Researcher: The target is a Rap1a immunity protein domain-containing protein from Rhodobacterales, possibly one domain of a longer protein. The binder is a nanobody, and residues are numbered straight along each chain, not by an antibody scheme.
Target sequence: MAVTGLAICPQVSLAEGFTGKDFSAWPVESQDSFIQTSVTMAGVVLTQLQPEKSTCIDKWYIGEGRRAERDAYIRETIIAYSNFHPSGTLLAILVEACGSLK
Starting nanobody: QVQLQESGGGSVQAGGSLRLSCVASGSNFIIIYADWYRQAPGKQRELVAGISGRGRTNYGDFVKGRFTISRDNAKNTVYLQMDSLKPEDTAVYYCAALVMREGYGPTEYWGHGTQVTVSS

In silico complex, binder last:
């Protein structure tokens, strides 16, 4: 049974098994790839919907040479929120940096 | 699962104040971002204010400093202090929140709305 991985019981949906704990067990290169791809995808999607938020994310993530600092912060936060979905944690980080993305 | 419930609405004369509350209840969740929206009869729903988990705020242009959004994370409550109310502020006010629950991806929840009526 299954349940619920990542955090749950029975009724599962989504990547509900995928958590910060799962992420923390990945090789560092996989962690880096997840972070970069997820931030990039958020920026790409927002170019069509909210271009100013896409610009904010680009500036926050790679502006002024801060990419390594941002990667470390995102990684640490995902690992600290070990029972939560890493995409949700990453979204919370982007919303804190750039405001609502909807 | 999470439920949102608004309160604090009612009738007030122009120039008055009201404080709306939105209480989130459920188990093991975090509010990533919360918003207040409003909708007057015959009009489109519009953003009033929003607040992130760490307190970053934004406001609709019509607010012009009259409203303040805040949150108390210990109580899972989001507030909208509305001052200098005008008849044009009459609407149903809705709380919405993007919520992260253990083991699940982010989900948006909405309250049922609370009526605010401002008489001239």
């Amino acid at each position: 049974m299954a349940v619920t991985g990542l955090a749950i019981c029975p009724q599962v949906s989504l990547a509900e098994g995928f958590t910060g704990k799962d992420f923390s067990a990945w090789p560092v290169e996989s962690q880096d790839s997840f972070i970069q791809t997820s931030v990039t995808m958020a920026g790409v999607v927002l170019t069509q919907l909210q271009p100013e938020k896409s610009t904010c994310i680009d500036k926050w993530y790679i502006g002024e040479g801060r990419r390594a600092e941002r990667d470390a912060y995102i990684r640490e936060t995902i690992i600290a929120y070990s029972n939560f979905h890493p995409s949700g944690t990453l979204l919370a980080i982007l919303v804190e940096a750039c405001g609502s993305l909807k | 699962q999470v439920q949102l419930q608004e309160s604090g609405g009612g009738s007030v004369q122009a120039g008055g104040s009201l404080r709306l509350s939105c209480v989130a209840s459920g188990s093991n969740f975090i509010i990533i971002y919360a918003d207040w929206y409003r909708q007057a009869p015959g009009k489109q729903r519009e953003l009033v204010a929003g607040i992130s988990g760490r307190g970053r705020t934004n406001y609709g242009d019509f607010v012009k400093g009259r409203f303040t959004i805040s949150r108390d994370n210990a109580k899972n409550t989001v507030y909208l202090q509305m001052d200098s109310l005008k008849p044009e502020d009459t609407a149903v006010y809705y709380c919405a929140a993007l919520v992260m629950r253990e083991g699940y991806g982010p989900t948006e929840y909405w309250g049922h709305g609370t009526q605010v009526t401002v008489s001239s």
How does the starting design sit?

Modeller: All three of its variable loops (CDRs) touch the target. In CDR1, binder Ile30 rests against the target's Tyr81 and Phe84, Ile32 against its Ala92, and Tyr33 against its Val95 and Ser100. In CDR2, Ser52 hydrogen-bonds to target Glu96, and the backbone of Arg54 does too. In CDR3, Met100 sits among target Phe84, Gly88 and Thr89, and Gly103 pairs backbone to backbone with target Asn83. Binder Asp35 and Glu108 both form salt bridges with target Lys102. None of this is measured: the structures are computed models, and every verdict on binding is read from how favourable the modelled interface looks.

Researcher: What happens to predicted binding if we go with tyrosine 33 to phenylalanine, glycine 103 to serine and glutamate 108 to threonine?

Modeller: It gets much weaker, so the starting design stays the best. The model settles on no reliable placement for this variant, so its new contacts can't be read. One likely factor is charge: threonine cannot replace the salt bridge from Glu108 to target Lys102. The three mutations aren't separated, though.

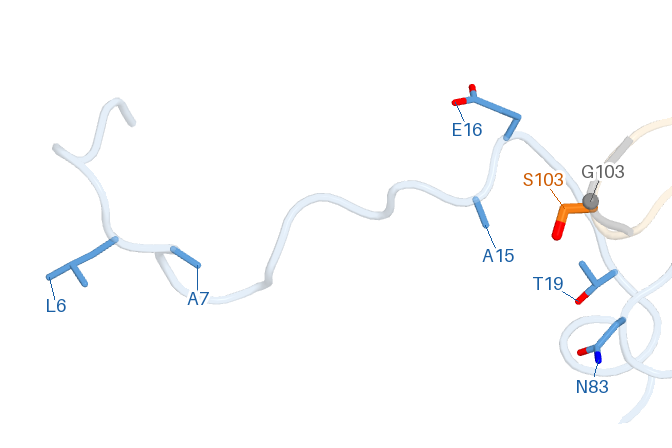
Glycine 103 to serine near target Glu16, Thr19 and Asn83, with the old side chain gray, the new one orange and the target's residues blue. These views use one predicted model apiece and draw its polar contacts as dashes; only those that persist from model to model count as bonds in the text.

Researcher: Does predicted binding survive methionine 100 to isoleucine, proline 106 to methionine and glutamate 108 to lysine intact?

Modeller: No, it weakens greatly, and the starting design is kept. Met100 and Pro106 both touch target Gly88 at the outset, while Glu108 holds target Lys102. Lysine at 108 would set positive against positive, which probably hurts. The variant has no dependable pose, so the shares of the other two stay unknown.

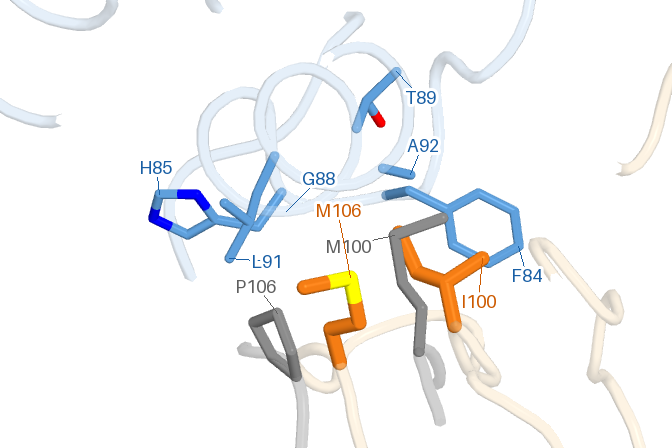
Methionine 100 to isoleucine and proline 106 to methionine, near target Phe84, Gly88, Thr89 and Leu91.

Researcher: Classify the effect on predicted affinity of tyrosine 33 to tryptophan, arginine 101 to leucine and glutamate 108 to arginine: enhancing, neutral or detrimental?

Modeller: Detrimental, and the starting design still leads. Tyr33 lies against target Val95 and Ser100, and Arg101 only grazes target Phe84. The likeliest problem is arginine 108, which again brings a positive charge to target Lys102. With no trustworthy pose, that remains an inference.

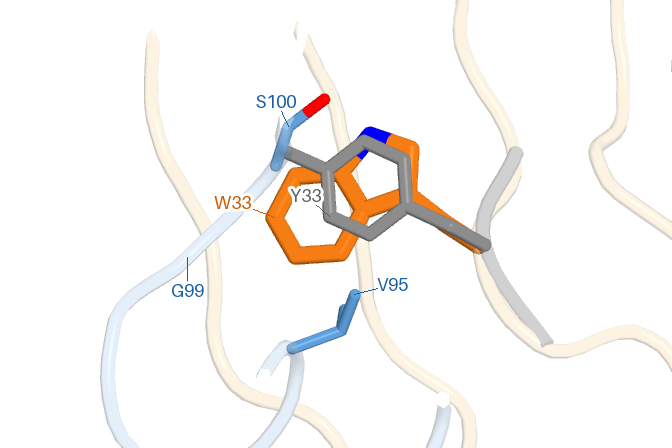
Tyrosine 33 to tryptophan beside target Val95, Gly99 and Ser100.

Researcher: What happens to predicted binding with tyrosine 33 to glutamate and arginine 101 to glutamate?

Modeller: It improves, and both mutations are carried forward. Glu33 now hydrogen-bonds to target Ser100 and lies against target Ser100 and Lys102. A negative charge near that lysine plausibly helps. Residue 101 makes only marginal contact with target Phe84 before and after, so the contacts say little about its part.

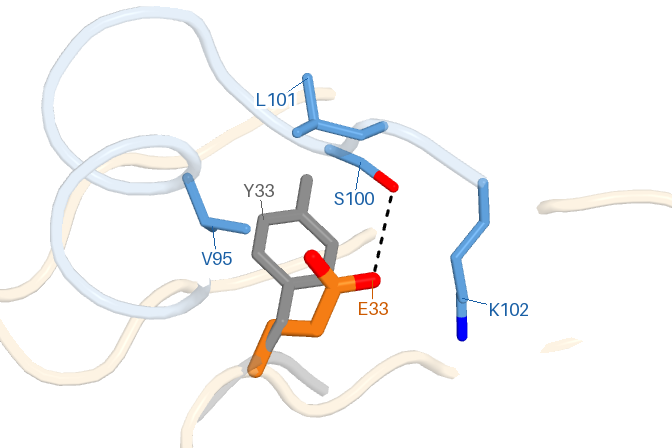
Tyrosine 33 to glutamate near target Val95, Ser100, Leu101 and Lys102.

Researcher: On that design, does predicted binding survive isoleucine 32 to tryptophan, arginine 54 to tyrosine and methionine 100 to phenylalanine intact?

Modeller: No, it falls sharply, and the best design so far is unchanged. Ile32 touches target Gly88, Ala92 and Val95; Met100 touches target Tyr81, Phe84, Gly88 and Thr89. Arg54 hydrogen-bonds to target Tyr73 and Glu96. Tryptophan may be too bulky for the space isoleucine fills, but no reliable pose confirms it.

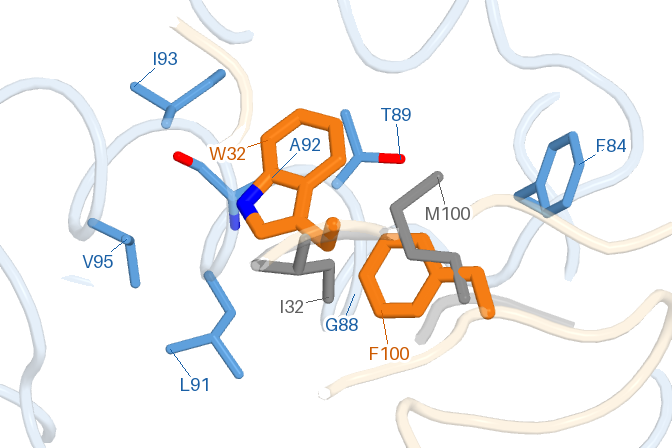
Isoleucine 32 to tryptophan and methionine 100 to phenylalanine, laid onto the earlier design's pose, near target Phe84, Gly88, Ala92 and Val95.

Researcher: Classify methionine 100 to tryptophan, glutamate 101 to tyrosine and glycine 105 to phenylalanine: enhancing, neutral or detrimental to predicted affinity?

Modeller: Strongly detrimental, so none is kept. Met100 has the most to lose, with four target neighbours; Glu101 and Gly105 have only slight contact, Gly105 with target Ala15 and His85. Three large aromatic side chains may simply crowd the interface. The model offers no firm placement to test that.

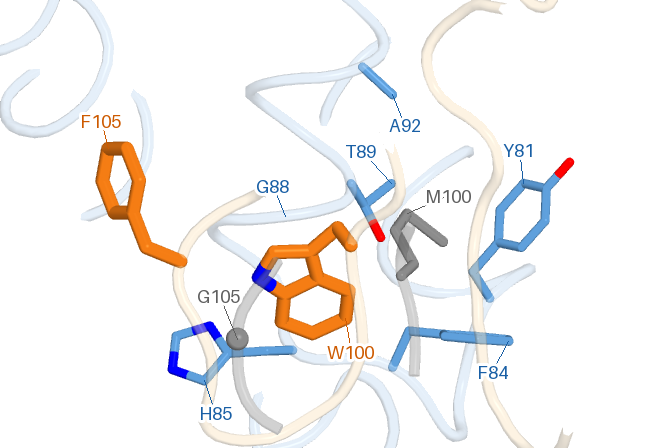
Methionine 100 to tryptophan and glycine 105 to phenylalanine, near target Tyr81, Phe84, His85 and Gly88.

Researcher: What happens to predicted binding if we go with aspartate 35 to tyrosine, serine 52 to threonine and arginine 54 to lysine?

Modeller: It improves, and all three join the best design so far. Tyr35 gives up the salt bridge to target Lys102 but rests against that same lysine. Thr52 keeps the hydrogen bond to target Glu96 and adds contact with target Val95, probably through its extra methyl group. Lys54 loses the bond to target Tyr73 but keeps its backbone bond to Glu96. Elsewhere, binder Glu33 gains a hydrogen bond to the backbone of target Leu101, and Leu47 reaches target Lys102. The gain belongs to the set, not to any one mutation.

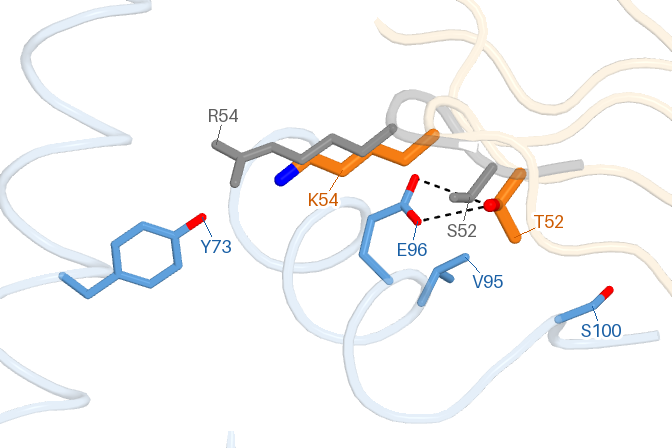
Serine 52 to threonine and arginine 54 to lysine near target Tyr73, Val95 and Glu96.

Researcher: Does predicted binding survive tyrosine 35 to glutamine, glycine 103 to alanine and glycine 105 to glutamate intact?

Modeller: No, it weakens greatly, and the best design so far stands. Tyr35 lies on target Lys102, and Gly103 now pairs through its backbone with target Gly17. Glutamine lacks tyrosine's aromatic ring, which may cost contact with the lysine. The variant's own pose is too uncertain to divide the blame.

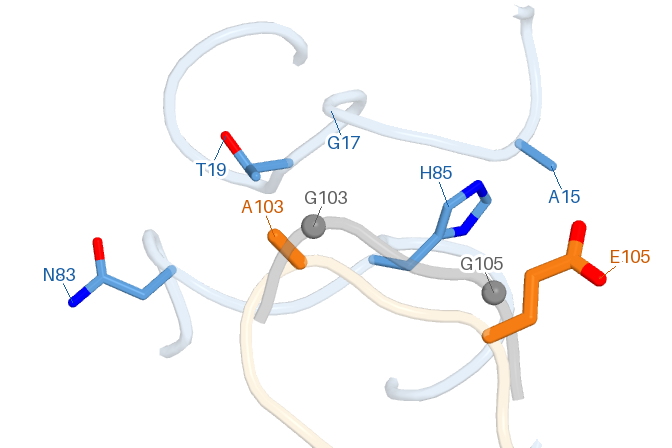
Glycine 103 to alanine and glycine 105 to glutamate near target Gly17, Asn83 and His85.

Researcher: Classify phenylalanine 29 to lysine, isoleucine 32 to aspartate and tyrosine 35 to phenylalanine: enhancing, neutral or detrimental to predicted affinity?

Modeller: Detrimental, by a large margin; nothing is carried forward. Phe29 has only slight contact with target Phe84, while Ile32 sits against target Gly88 and Ala92. A charged aspartate suits those nonpolar neighbours poorly, a plausible cause. Without a settled pose, the effect of losing tyrosine 35's hydroxyl can't be isolated.

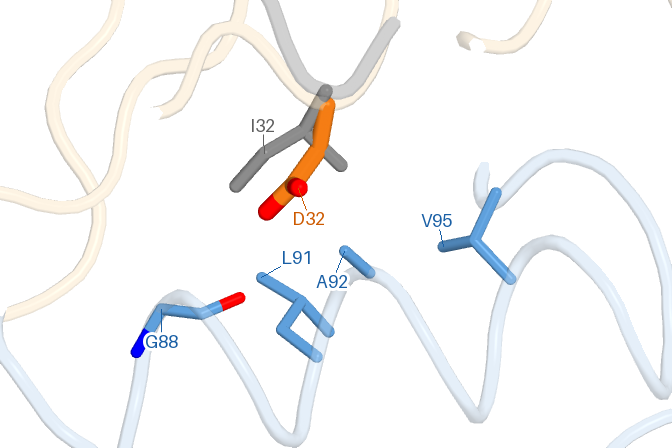
Isoleucine 32 to aspartate, laid onto the earlier design's pose, near target Gly88, Leu91, Ala92 and Val95.

Researcher: What happens to predicted binding with tyrosine 35 to aspartate, threonine 52 to serine and lysine 54 to leucine?

Modeller: It gets weaker, so the best design so far keeps Tyr35, Thr52 and Lys54. Asp35 does regain a salt bridge with target Lys102, and Ser52 keeps its hydrogen bond to target Glu96. But Ser52 loses target Val95, Glu33 loses its bond to the backbone of target Leu101, and Leu47 loses Lys102. Leu54 keeps its contacts with Glu96, though without lysine's positive charge beside that acid, which may matter.

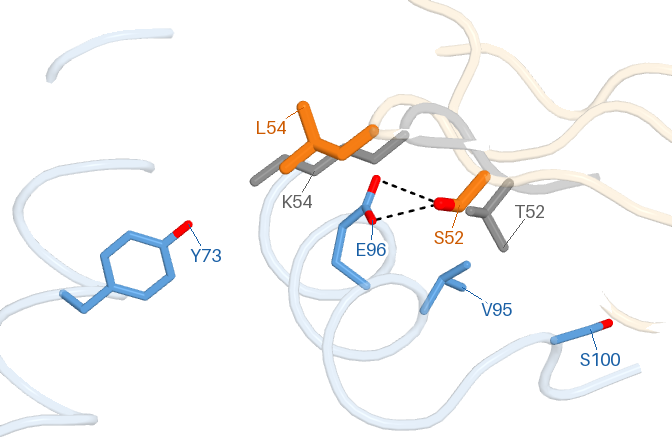
Threonine 52 to serine and lysine 54 to leucine near target Tyr73, Val95 and Glu96.

Researcher: Does predicted binding survive threonine 52 to tyrosine and asparagine 58 to glutamate intact?

Modeller: No, it drops heavily, and both mutations are left out. Thr52 touches target Val95 and hydrogen-bonds to target Glu96; Asn58 has only slight contact with target Ser100 and Lys102. Tyrosine is much larger than threonine, so crowding at 52 is a reasonable guess. No dependable pose backs it up.

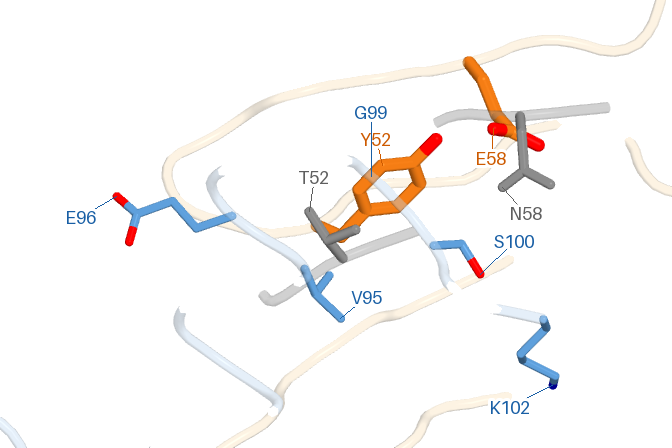
Threonine 52 to tyrosine and asparagine 58 to glutamate near target Val95, Glu96, Ser100 and Lys102.

Researcher: Classify glycine 103 to tyrosine, tyrosine 104 to glutamate and proline 106 to valine: enhancing, neutral or detrimental to predicted affinity?

Modeller: Enhancing, and all three are carried forward. Gly103 offers only a backbone pairing with target Gly17. Tyr103 pairs with the backbone of target Asn83 instead, adds another hydrogen bond to Asn83, and lies against Asn83 and Glu16. A large side chain that is both aromatic and polar probably suits this spot. Residue 104 makes marginal contact with target His85 either way, and Val106 touches target Gly88 and Leu91 less than proline did. The contacts point to position 103 but don't prove it.

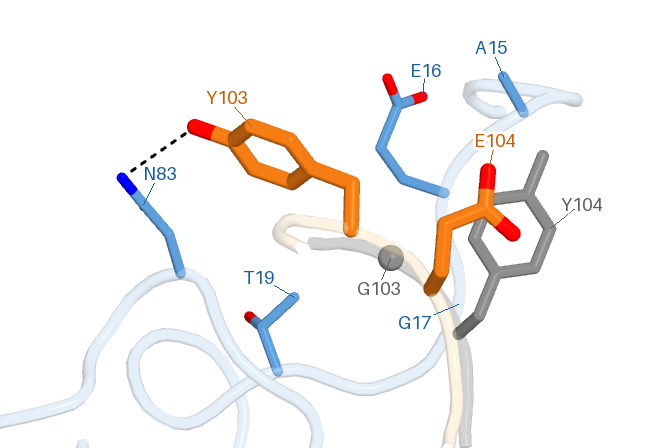
Glycine 103 to tyrosine and tyrosine 104 to glutamate near target Glu16, Gly17 and Asn83.

Researcher: What happens to predicted binding if we go with isoleucine 30 to tyrosine and valine 99 to isoleucine?

Modeller: Nothing much; it's roughly unchanged, and the best design so far stays as it is. Ile30 sits firmly against target Tyr81 and Phe84, whereas Tyr30 has looser contact with those two plus Ala92 and Glu96. Residue 99 has no steady target contact in either version. Elsewhere, Tyr103 gains target Thr19 while Asn58 loses a hydrogen bond to the backbone of target Lys102, so gains and losses may roughly cancel.

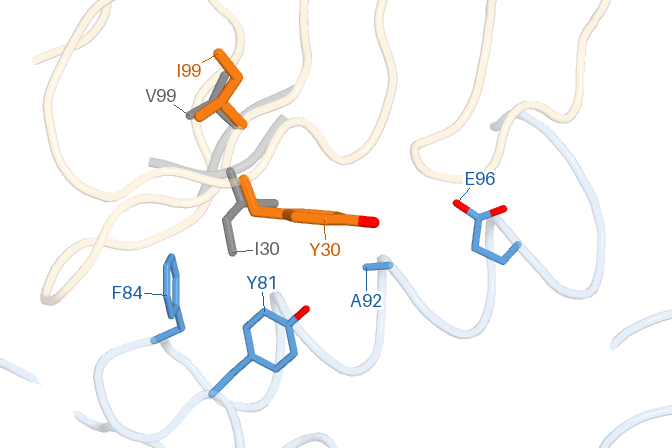
Isoleucine 30 to tyrosine and valine 99 to isoleucine near target Tyr81, Phe84, Ala92 and Glu96.

Researcher: Does predicted binding survive isoleucine 30 to aspartate, threonine 52 to phenylalanine and glycine 53 to methionine intact?

Modeller: No, it weakens greatly, and the best design so far is kept. The whole binder shifts on the target. Asp30 keeps only slight contact with target Phe84, and Phe52 loses both Val95 and the hydrogen bond to Glu96. Met53 gains target Thr77, Tyr81, Thr89 and Ala92, but Gly53's backbone bond to Glu96 goes. A charged residue beside aromatic Tyr81 and Phe84 is a likely weakness.

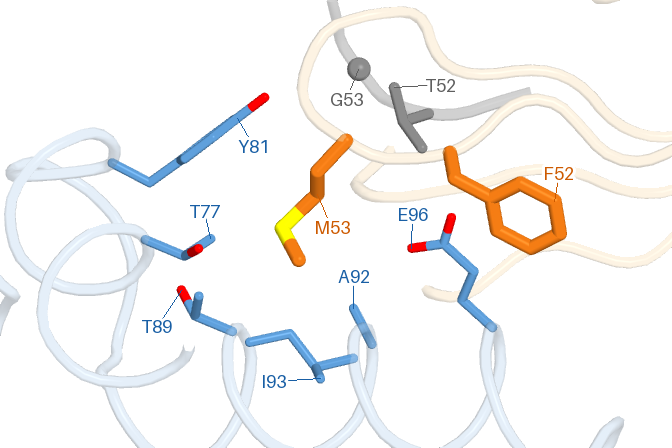
Threonine 52 to phenylalanine and glycine 53 to methionine, with the old binder laid onto the new pose, near target Thr77, Tyr81, Ala92 and Glu96.

Researcher: Classify glycine 53 to lysine, glutamate 102 to histidine and tyrosine 103 to histidine: enhancing, neutral or detrimental to predicted affinity?

Modeller: Detrimental, and strongly so; the best design so far holds. Lys53 keeps the backbone bond to target Glu96. His102 still hydrogen-bonds to target Asn83, through its backbone, but loses Phe84. His103 loses every contact with Glu16 and Asn83, leaving a light touch on Gly17. Histidine's smaller side chain may not reach as tyrosine's does.

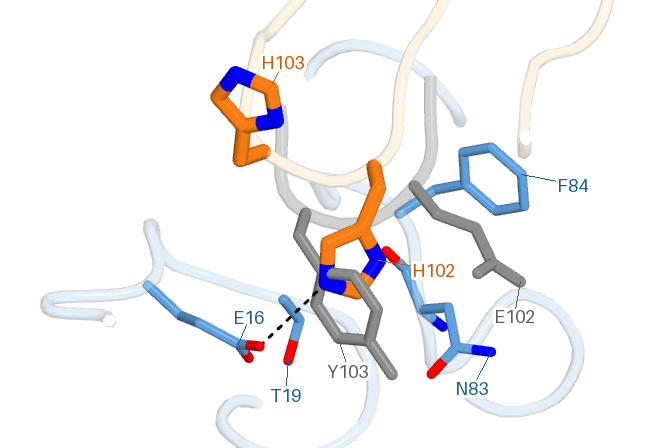
Glutamate 102 to histidine and tyrosine 103 to histidine near target Glu16, Asn83 and Phe84.

Researcher: What happens to predicted binding with isoleucine 30 to valine and glutamate 33 to tyrosine?

Modeller: It gets weaker, so Ile30 and Glu33 remain. Tyr33 still lies against target Val95 and Ser100, but the hydrogen bonds to Ser100 and to the backbone of Leu101 vanish. Val30 keeps target Phe84 and loses Tyr81. Losing glutamate's negative charge near target Lys102 probably contributes.

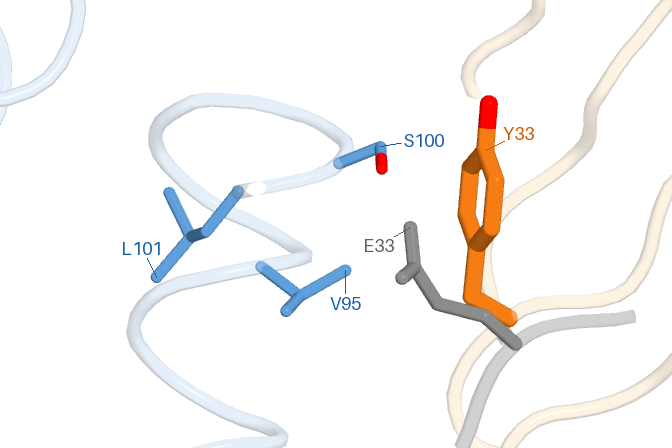
Glutamate 33 to tyrosine near target Val95, Ser100 and Leu101.

Researcher: Does predicted binding survive isoleucine 30 to valine and isoleucine 32 to proline intact?

Modeller: No, it weakens, and the best design so far is unchanged. Val30 again loses target Tyr81, plausibly because it is smaller than isoleucine. Met100 loses Tyr81 as well. Pro32 still rests against target Ala92, and Val106 gains Leu91, so the contacts don't show what proline itself costs.

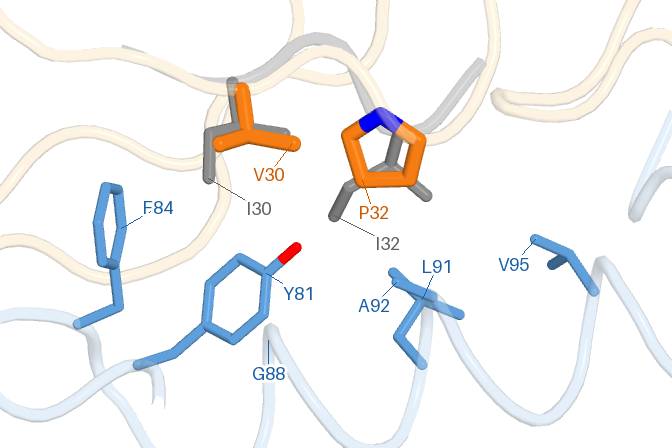
Isoleucine 30 to valine and isoleucine 32 to proline near target Tyr81, Phe84 and Ala92.

Researcher: Classify tyrosine 35 to glutamine, methionine 100 to leucine and glutamate 102 to leucine: enhancing, neutral or detrimental to predicted affinity?

Modeller: Strongly detrimental, so none is adopted. Gln35 has only faint contact with target Ser100 and Lys102. Leu100 keeps target Phe84 and Gly88 but loses Tyr81 and Thr89. Leu102 still touches Asn83 and Phe84 but loses the hydrogen bond to Asn83, as expected when a nonpolar side chain replaces a polar one. The three losses can't be ranked.

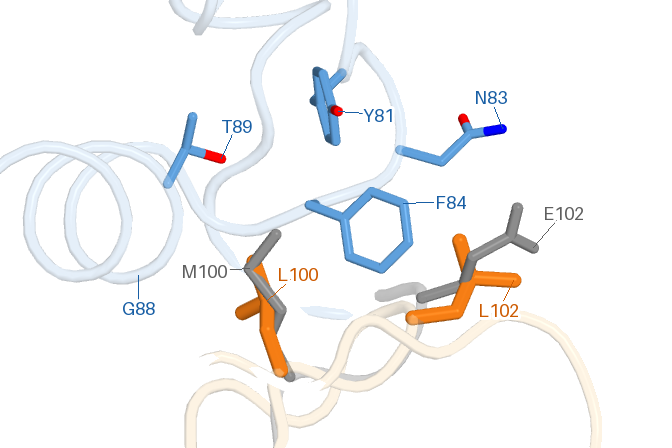
Methionine 100 to leucine and glutamate 102 to leucine near target Tyr81, Asn83, Phe84, Gly88 and Thr89.

Researcher: Which design ends up best, then?

Modeller: The one completed by tyrosine 103, glutamate 104 and valine 106. It also carries glutamate 33, tyrosine 35, threonine 52, lysine 54 and glutamate 101, and its predicted binding is far better than the starting design's.
Final nanobody: QVQLQESGGGSVQAGGSLRLSCVASGSNFIIIEAYWYRQAPGKQRELVAGITGKGRTNYGDFVKGRFTISRDNAKNTVYLQMDSLKPEDTAVYYCAALVMEEYEGVTEYWGHGTQVTVSS

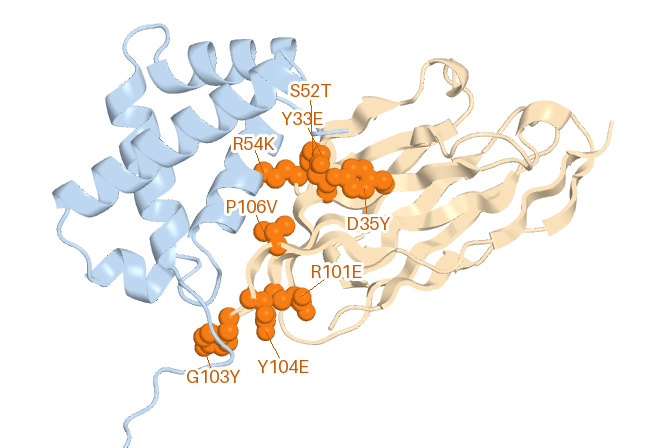
The whole final complex, target pale blue and binder pale orange, with the side chains that differ from the start as orange spheres.

Researcher: What does this target want from a binder?

Modeller: The predictions favor these features, though most mutations were tried in groups, so each lesson keeps some doubt.

Near target Lys102, they favor acids at binder positions 33 and 108. Every replacement of Glu108 sits in a weaker variant, two of them with positive charges. At 35, tyrosine does better than aspartate, glutamine or phenylalanine in the sets tried, so a salt bridge isn't automatically the best answer.

Around target Glu96, they favor threonine at 52, small but able to touch Val95 and hydrogen-bond, and a positively charged residue at 54. Glycine is the safer choice at 53.

Against target Tyr81, Phe84, Gly88 and Ala92, they favor isoleucine at 30 and 32 and methionine at 100. Tyrosine at 30 looks tolerable; aspartate at 30 or 32, and any replacement of Met100 tried here, are best avoided.

By target Asn83, they favor glutamate at 102 and tyrosine at 103, where serine, alanine and histidine all appear in weaker variants. Above all, avoid positive charge facing Lys102, and bulk where a small residue already fits.